# Nanobody replacements against a Marinicauda GAF domain

An exposed phenylalanine stood out on a largely hydrophobic, helical face of the target, a GAF domain-containing protein from Marinicauda. All structures and binding outcomes below were computed, not measured.

Target: MASMTDAERVAALRRYQVLDTDPDPRFQAITNTAAIALDVPIALVTLVDESRQWFKARHGLDVCETEREISFCTHAIVSTEPFIVEDAASHPVFKNNPLVTGHPFIRFYAGIPLIDKQGAALGTFCIIDAQPRTLKDDELTMLFGFAQFAMTALTAHRQKIEMETDSSLRTGS

Starting nanobody: QVQLVESGGGLVQAGGSLRLSCAASGFTFDIFMMAWYRQAPGKEREWVAAIFGINDSLKYADSVKGRFTISRDNAKNTVYLQMNSLKPEDTAVYYCYVFDETAYWGQGTQVTVSA

That phenylalanine, target Phe149, met binder Phe32, Phe99 and Glu101. The site also included target Thr33, Ile36, Ala37, Met142 and Phe146, with charges at Arg26 and Asp138. Numbering is sequential along each chain, not by an antibody scheme. Every replacement was made in the best binder so far, called the incumbent.

Mutant 1. Ala50 to Phe and Ser57 to Ile changed CDR2, where Ala50 grazed target Ile36 and Ser57 had no lasting contact. We expected binding to be far weaker than the incumbent's. Phe50 met target Ile36 and Ile57 reached target Asp138 and Met142, but binder Phe52, Ile54 and Asn55 each lost a contact. The added bulk probably displaced these neighbours.

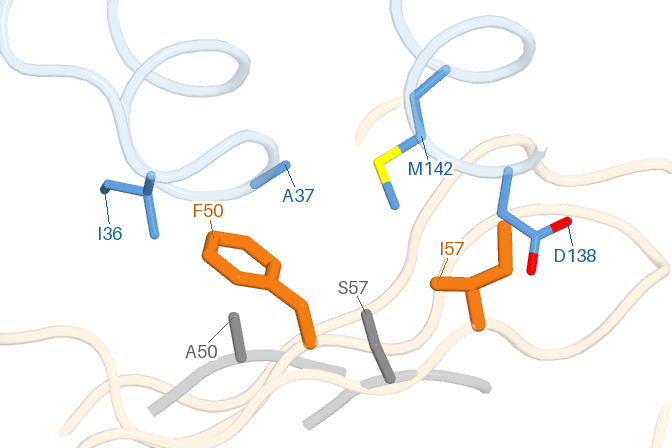
Ala50 to Phe and Ser57 to Ile (old side chains gray, new orange) beside target Ile36, Asp138 and Met142 (blue). Here and below, any dashes link polar atoms that lie close in one sampled model; the description keeps to bonds found in a majority of the models.

Mutant 2. Phe52 to Ile removed a CDR2 ring that lay against target Ile36, Ala37 and Met142. The model indicated improved binding, and this mutant became the incumbent. Ile52 kept only Ala37, while binder Phe32, Met33 and Thr102 gained target Met142, Ile36 and Arg26 respectively. A smaller, branched hydrophobe may have let the surrounding loops settle closer.

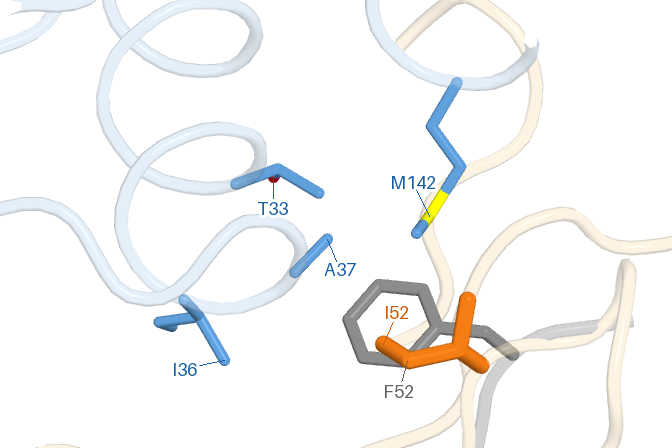
Phe52 to Ile beside target Ile36, Ala37 and Met142.

Mutant 3. Phe32 to Tyr added a hydroxyl to a CDR1 ring touching target Met142, Phe146 and Phe149. Versus the incumbent, it was predicted to be an about equally good binder, and it was not kept. Tyr32 held both phenylalanines but left Met142, and binder Thr102 left target Arg26. The hydroxyl seemed tolerated without adding anything.

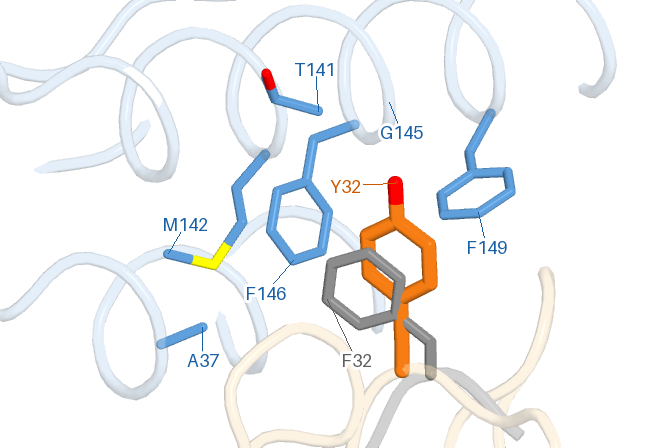
Phe32 to Tyr beside target Met142, Phe146 and Phe149.

Mutant 4. Ile52 to Arg, Asn55 to Trp, Thr102 to Asn and Ala103 to Lys spanned CDR2 and CDR3. The old residues respectively touched target Ala37, hydrogen-bonded to Asp138, leaned on Arg26 and brushed Ala29. Computed binding was far weaker. No reliable pose emerged, though a charge beside nonpolar Ala37 was one plausible cost.

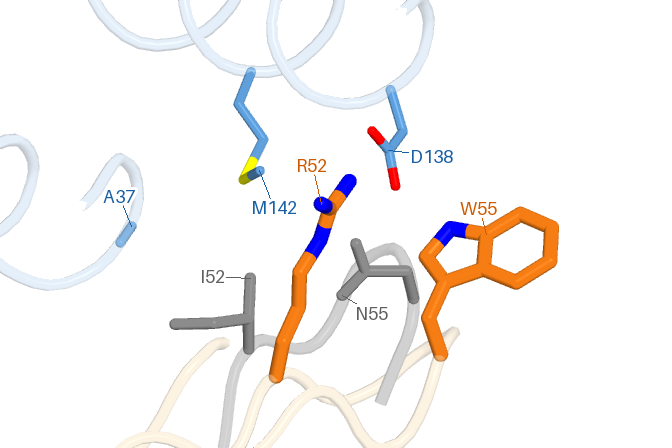
Ile52 to Arg and Asn55 to Trp, overlaid on the incumbent's pose, with target Ala37, Asp138 and Met142.

Mutant 5. Ala50 to Leu, Ile52 to Leu, Asn55 to Thr and Glu101 to Asp came together. The first three positions faced target Ile36, Ala37 and Asp138, while Glu101 in CDR3 touched target Phe149 and formed a salt bridge with Arg26. Binding was expected to fall far below the incumbent's. Leu52 added target Met142, but the salt bridge and the Asp138 hydrogen bond disappeared, along with contacts from binder Met33 and Ile54. The shorter Thr55 and Asp101 may have lacked the reach for those bonds.

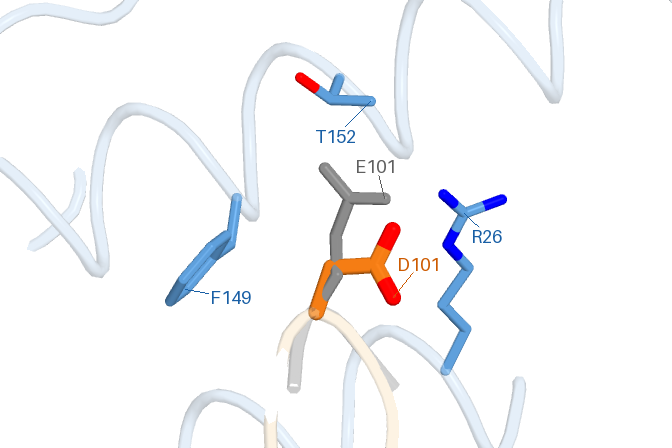
Glu101 to Asp beside target Arg26 and Phe149.

Mutant 6. Gly53 to Ile changed a CDR2 residue with no stable contact, and Thr102 to Glu changed one resting against target Arg26. Modelling gave improved binding, and both were carried forward. Glu102 took over the Arg26 salt bridge from binder Glu101. Ile53 stayed off the target, binder Ile54 left target Thr141, and binder Phe32 traded target Phe149 for Thr33 and Ala37. Either the new charge pairing or a reshaped CDR2 could have helped.

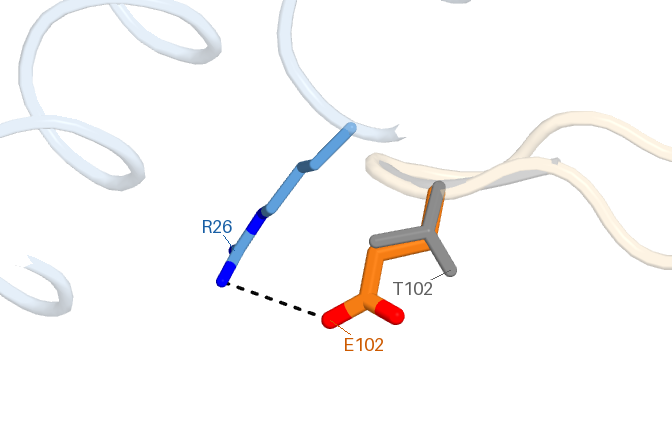
Thr102 to Glu beside target Arg26.

Mutant 7. Ile52 to Ala accompanied Tyr97 to Trp, Phe99 to Leu and Glu101 to Tyr in CDR3. Ile52 had touched target Ala37, Tyr97 had hydrogen-bonded to target Thr33, and Phe99 had covered target Ala29, Ile30, Thr33 and Phe149, sharing the last with Glu101. Against the incumbent, this was predicted to be much the weaker binder. Its placement was uncertain, but disturbing the central CDR3 contacts was a likely cause.

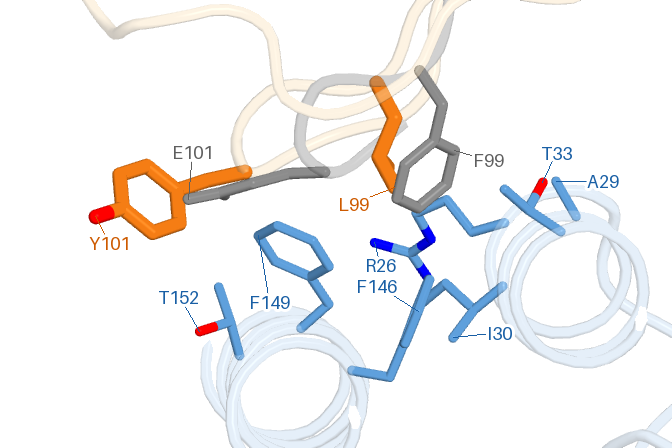
Phe99 to Leu and Glu101 to Tyr with target Ala29, Ile30, Thr33 and Phe149.

Mutant 8. Lys59 to Phe altered a CDR2 residue lying against target Ile36, and Ala103 to Ile enlarged one that grazed target Ala29. The computation gave far weaker binding. Without a dependable pose, contacts could not explain the loss or assign it to either larger hydrophobe.

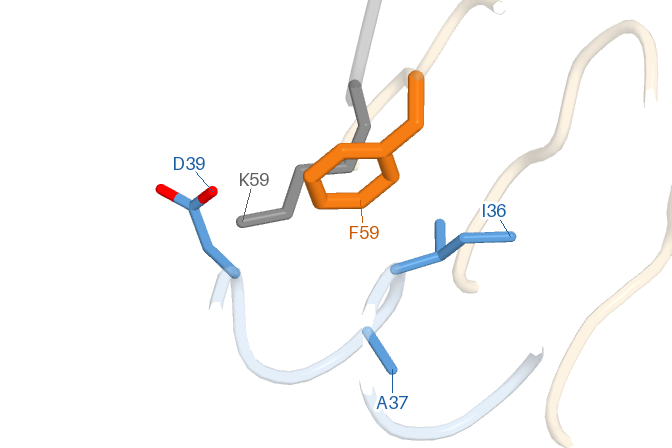
Lys59 to Phe with target Ile36, Ala37 and Asp39.

Mutant 9. Phe32 to His, Ala50 to Thr, Ile52 to Gln and Tyr97 to Trp involved all three loops. Phe32 had contacted target Thr33, Ala37, Met142 and Phe146, and the others had faced target Ile36, Ala37 and Thr33 respectively. We expected much weaker binding than the incumbent's. The complex could not be modelled reliably. Polar groups on a hydrophobic surface, the larger ring at 97, or both may have been responsible.

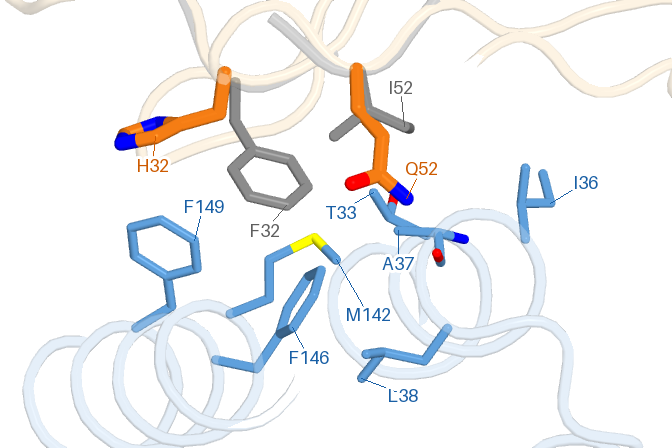
Phe32 to His and Ile52 to Gln, overlaid on the incumbent's pose, with target Ala37, Met142 and Phe146.

Mutant 10. Phe29 to Gly, Asp30 to Asn and Phe32 to Val in CDR1 joined Ile54 to Leu in CDR2. The first two had no persistent contacts, Phe32 touched target Thr33, Ala37, Met142 and Phe146, and Ile54 touched target Met142. The model reported improved binding, and all four entered the incumbent. Val32 met only target Phe149, while Leu54 spread across target Asp138, Thr141 and Met142. Binder Lys59 loosened from target Ile36, and binder Glu102 lost target Arg26, so that salt bridge appeared dispensable. Leucine's broader fit may have helped, but no replacement was tested alone.

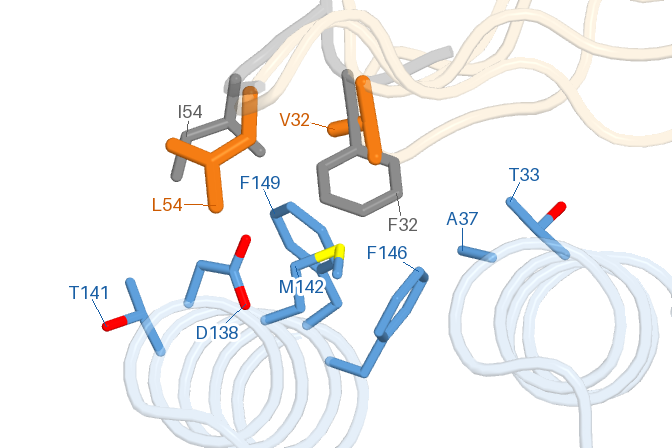
Phe32 to Val and Ile54 to Leu with target Asp138, Thr141, Met142 and Phe149.

Mutant 11. Asn55 to Ala removed the CDR2 amide that hydrogen-bonded to target Asp138. Versus the incumbent, the mutant was predicted to be the weaker binder. Ala55 only skimmed target Asp138 and Met142. A methyl group cannot donate a hydrogen bond to a carboxylate, which probably explained the loss.

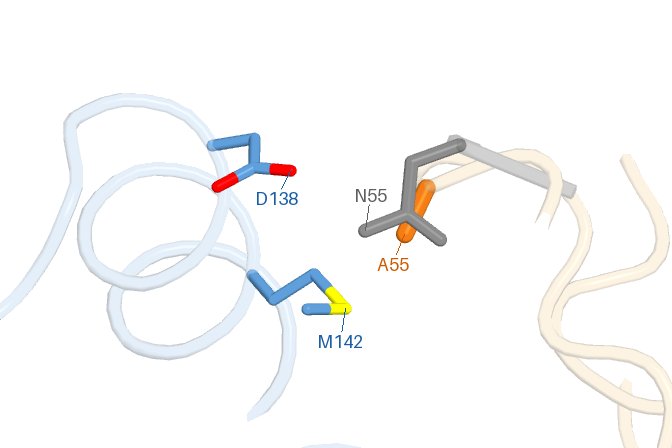
Asn55 to Ala beside target Asp138 and Met142.

Mutant 12. Met33 to Leu, Ile52 to Lys, Tyr97 to Val and Phe99 to Arg changed the middle of the interface. Binder Met33 had touched target Thr33 and Ile36, and Ile52 by now touched target Ala37 and Met142. Tyr97 had bonded to target Thr33, and Phe99 had added target Phe146 to its earlier partners. Computed binding was far weaker, with no trustworthy pose. Positive charges facing nonpolar surface were a plausible cause, as was the missing tyrosine hydroxyl.

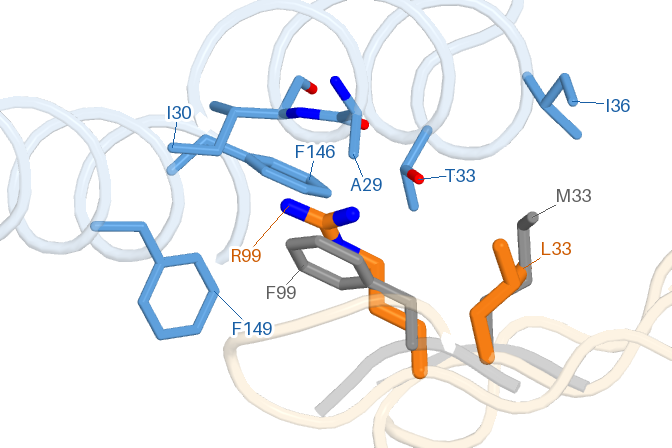
Phe99 to Arg and Met33 to Leu, overlaid on the incumbent's pose, with target Thr33, Ile36, Phe146 and Phe149.

Mutant 13. Tyr97 to Ala removed the ring whose hydroxyl bonded to target Thr33. Binding was expected to be weaker than the incumbent's. Ala97 made no lasting contact, binder Leu54 left target Thr141, and binder Lys59 regained target Ile36. Alanine was probably too short to fill the space, and its side chain offered no hydrogen bond.

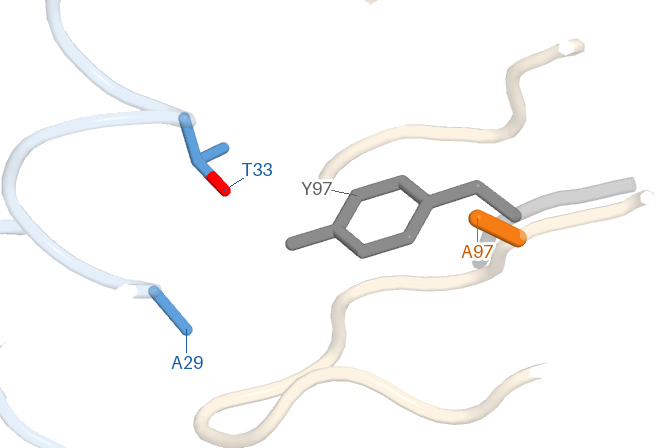
Tyr97 to Ala beside target Ala29 and Thr33.

Mutant 14. Lys59 to Arg kept the charge of a residue that lightly touched target Ile36, Ala37 and Asp39. The model showed essentially unaltered binding, so lysine stayed. Arg59 hydrogen-bonded to the target backbone at Ile36 and Ala37 and rested against Ile36 and Asp39. The cost of ordering and desolvating a flexible side chain may have cancelled these gains.

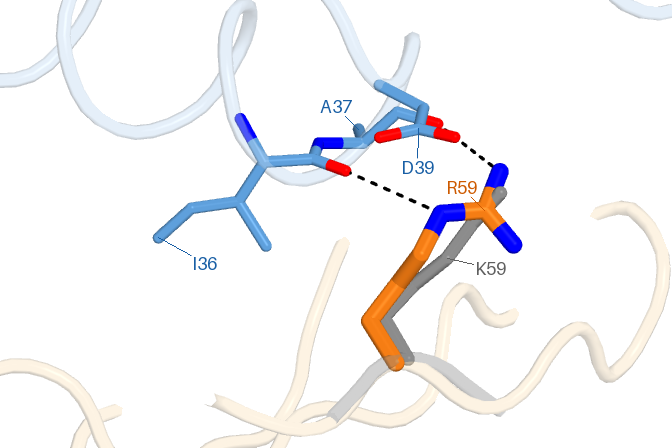
Lys59 to Arg beside target Ile36, Ala37 and Asp39.

Mutant 15. Ile52 to Ala, Leu54 to Tyr, Lys59 to Tyr and Tyr97 to Phe were combined. Ile52 and Leu54 had together covered target Ala37, Asp138, Thr141 and Met142, Lys59 had brushed the surface near target Ile36, and Tyr97 had bonded to target Thr33. Relative to the incumbent, this was modelled as a far weaker binder. Its pose was unresolved, leaving poorer CDR2 packing and the missing hydroxyl at 97 as possible reasons.

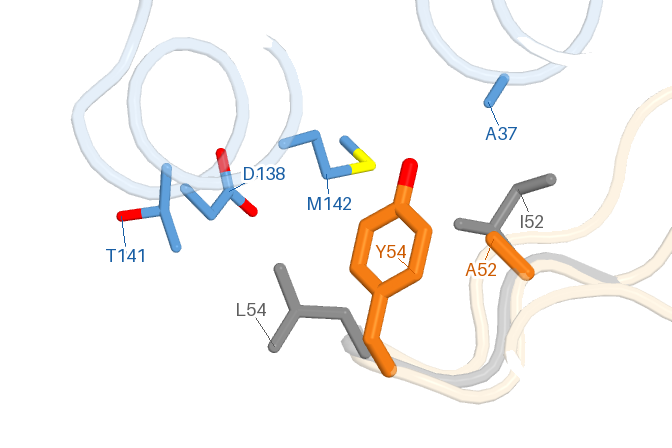
Leu54 to Tyr and Ile52 to Ala, overlaid on the incumbent's pose, with target Ala37, Asp138, Thr141 and Met142.

Mutant 16. Ile52 to Tyr, Lys59 to Val, Glu101 to Tyr and Ala103 to Met altered CDR2 and CDR3. Ile52 had contacted target Ala37 and Met142, Glu101 had met target Phe149, and the other two had made only glancing contacts. The computed result was much weaker binding. No pose was dependable, though restoring a ring at 52 may have undone the benefit of removing one earlier.

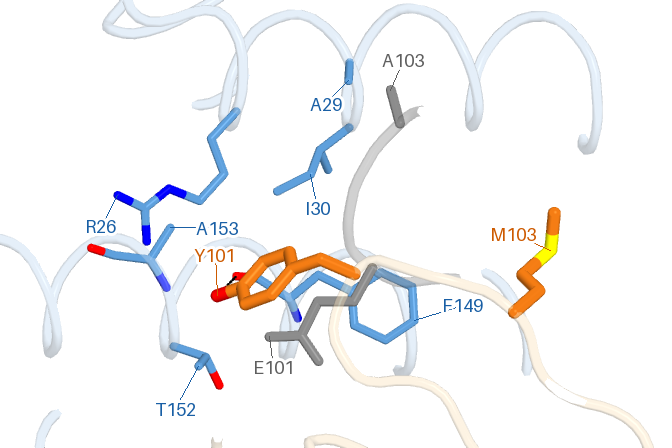
Glu101 to Tyr and Ala103 to Met with target Arg26, Ala29 and Phe149.

Mutant 17. Tyr97 to Trp, now alone, replaced the hydrogen-bond partner of target Thr33. We expected binding far weaker than the incumbent's. Trp97 pressed against Thr33 without bonding to it. Alanine had also lost that bond at a smaller cost, suggesting that the bulky indole fitted poorly as well.

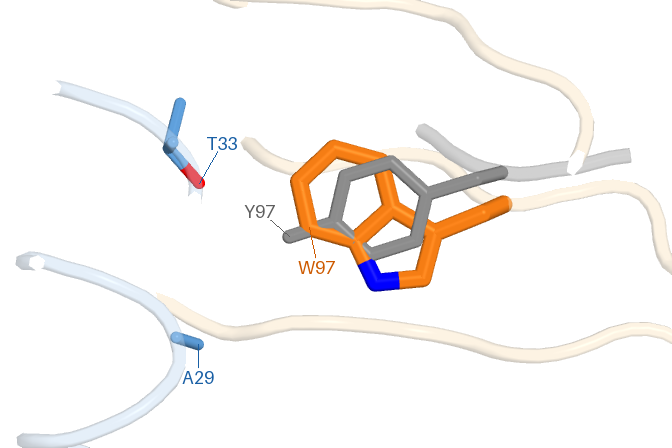
Tyr97 to Trp beside target Ala29 and Thr33.

The best design overall was mutant 10, predicted to bind far better than the start. It carried Phe29 to Gly, Asp30 to Asn, Phe32 to Val, Phe52 to Ile, Gly53 to Ile, Ile54 to Leu and Thr102 to Glu, and its interface was modelled with confidence.

Final nanobody: QVQLVESGGGLVQAGGSLRLSCAASGFTGNIVMMAWYRQAPGKEREWVAAIIILNDSLKYADSVKGRFTISRDNAKNTVYLQMNSLKPEDTAVYYCYVFDEEAYWGQGTQVTVSA

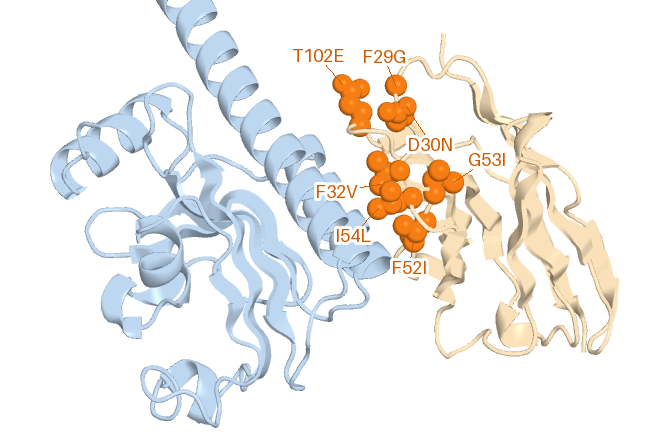
The final complex, with the target pale blue, the binder pale orange and side chains that differ from the start as orange spheres.

For this target, the predictions favored a hydrophobic binding surface with well-placed hydrogen bonds. Binder Phe99 spanned target Ala29, Ile30, Thr33, Phe146 and Phe149, although its ring was never tested alone. Binder Val32 and Glu101 also met target Phe149, and binder Met33 and framework Trp47 covered target Ile36. In CDR2, medium aliphatic side chains were favored: Ile52 against target Ala37 and Met142 and, less certainly, Leu54 against target Asp138, Thr141 and Met142. Single replacements supported keeping a tyrosine at 97 to bond with target Thr33 and an asparagine at 55 to bond with target Asp138.

The predictions disfavored shrinking or enlarging binder Tyr97, removing the Asn55 amide, and placing a ring at 52. Combined mutants also cautioned against charge at 52 or 99, bulk at 50, and hydrophobic or aromatic residues at 59, without isolating any of them. Extra contacts at the edge of the site, such as those of binder Arg59, brought no predicted gain.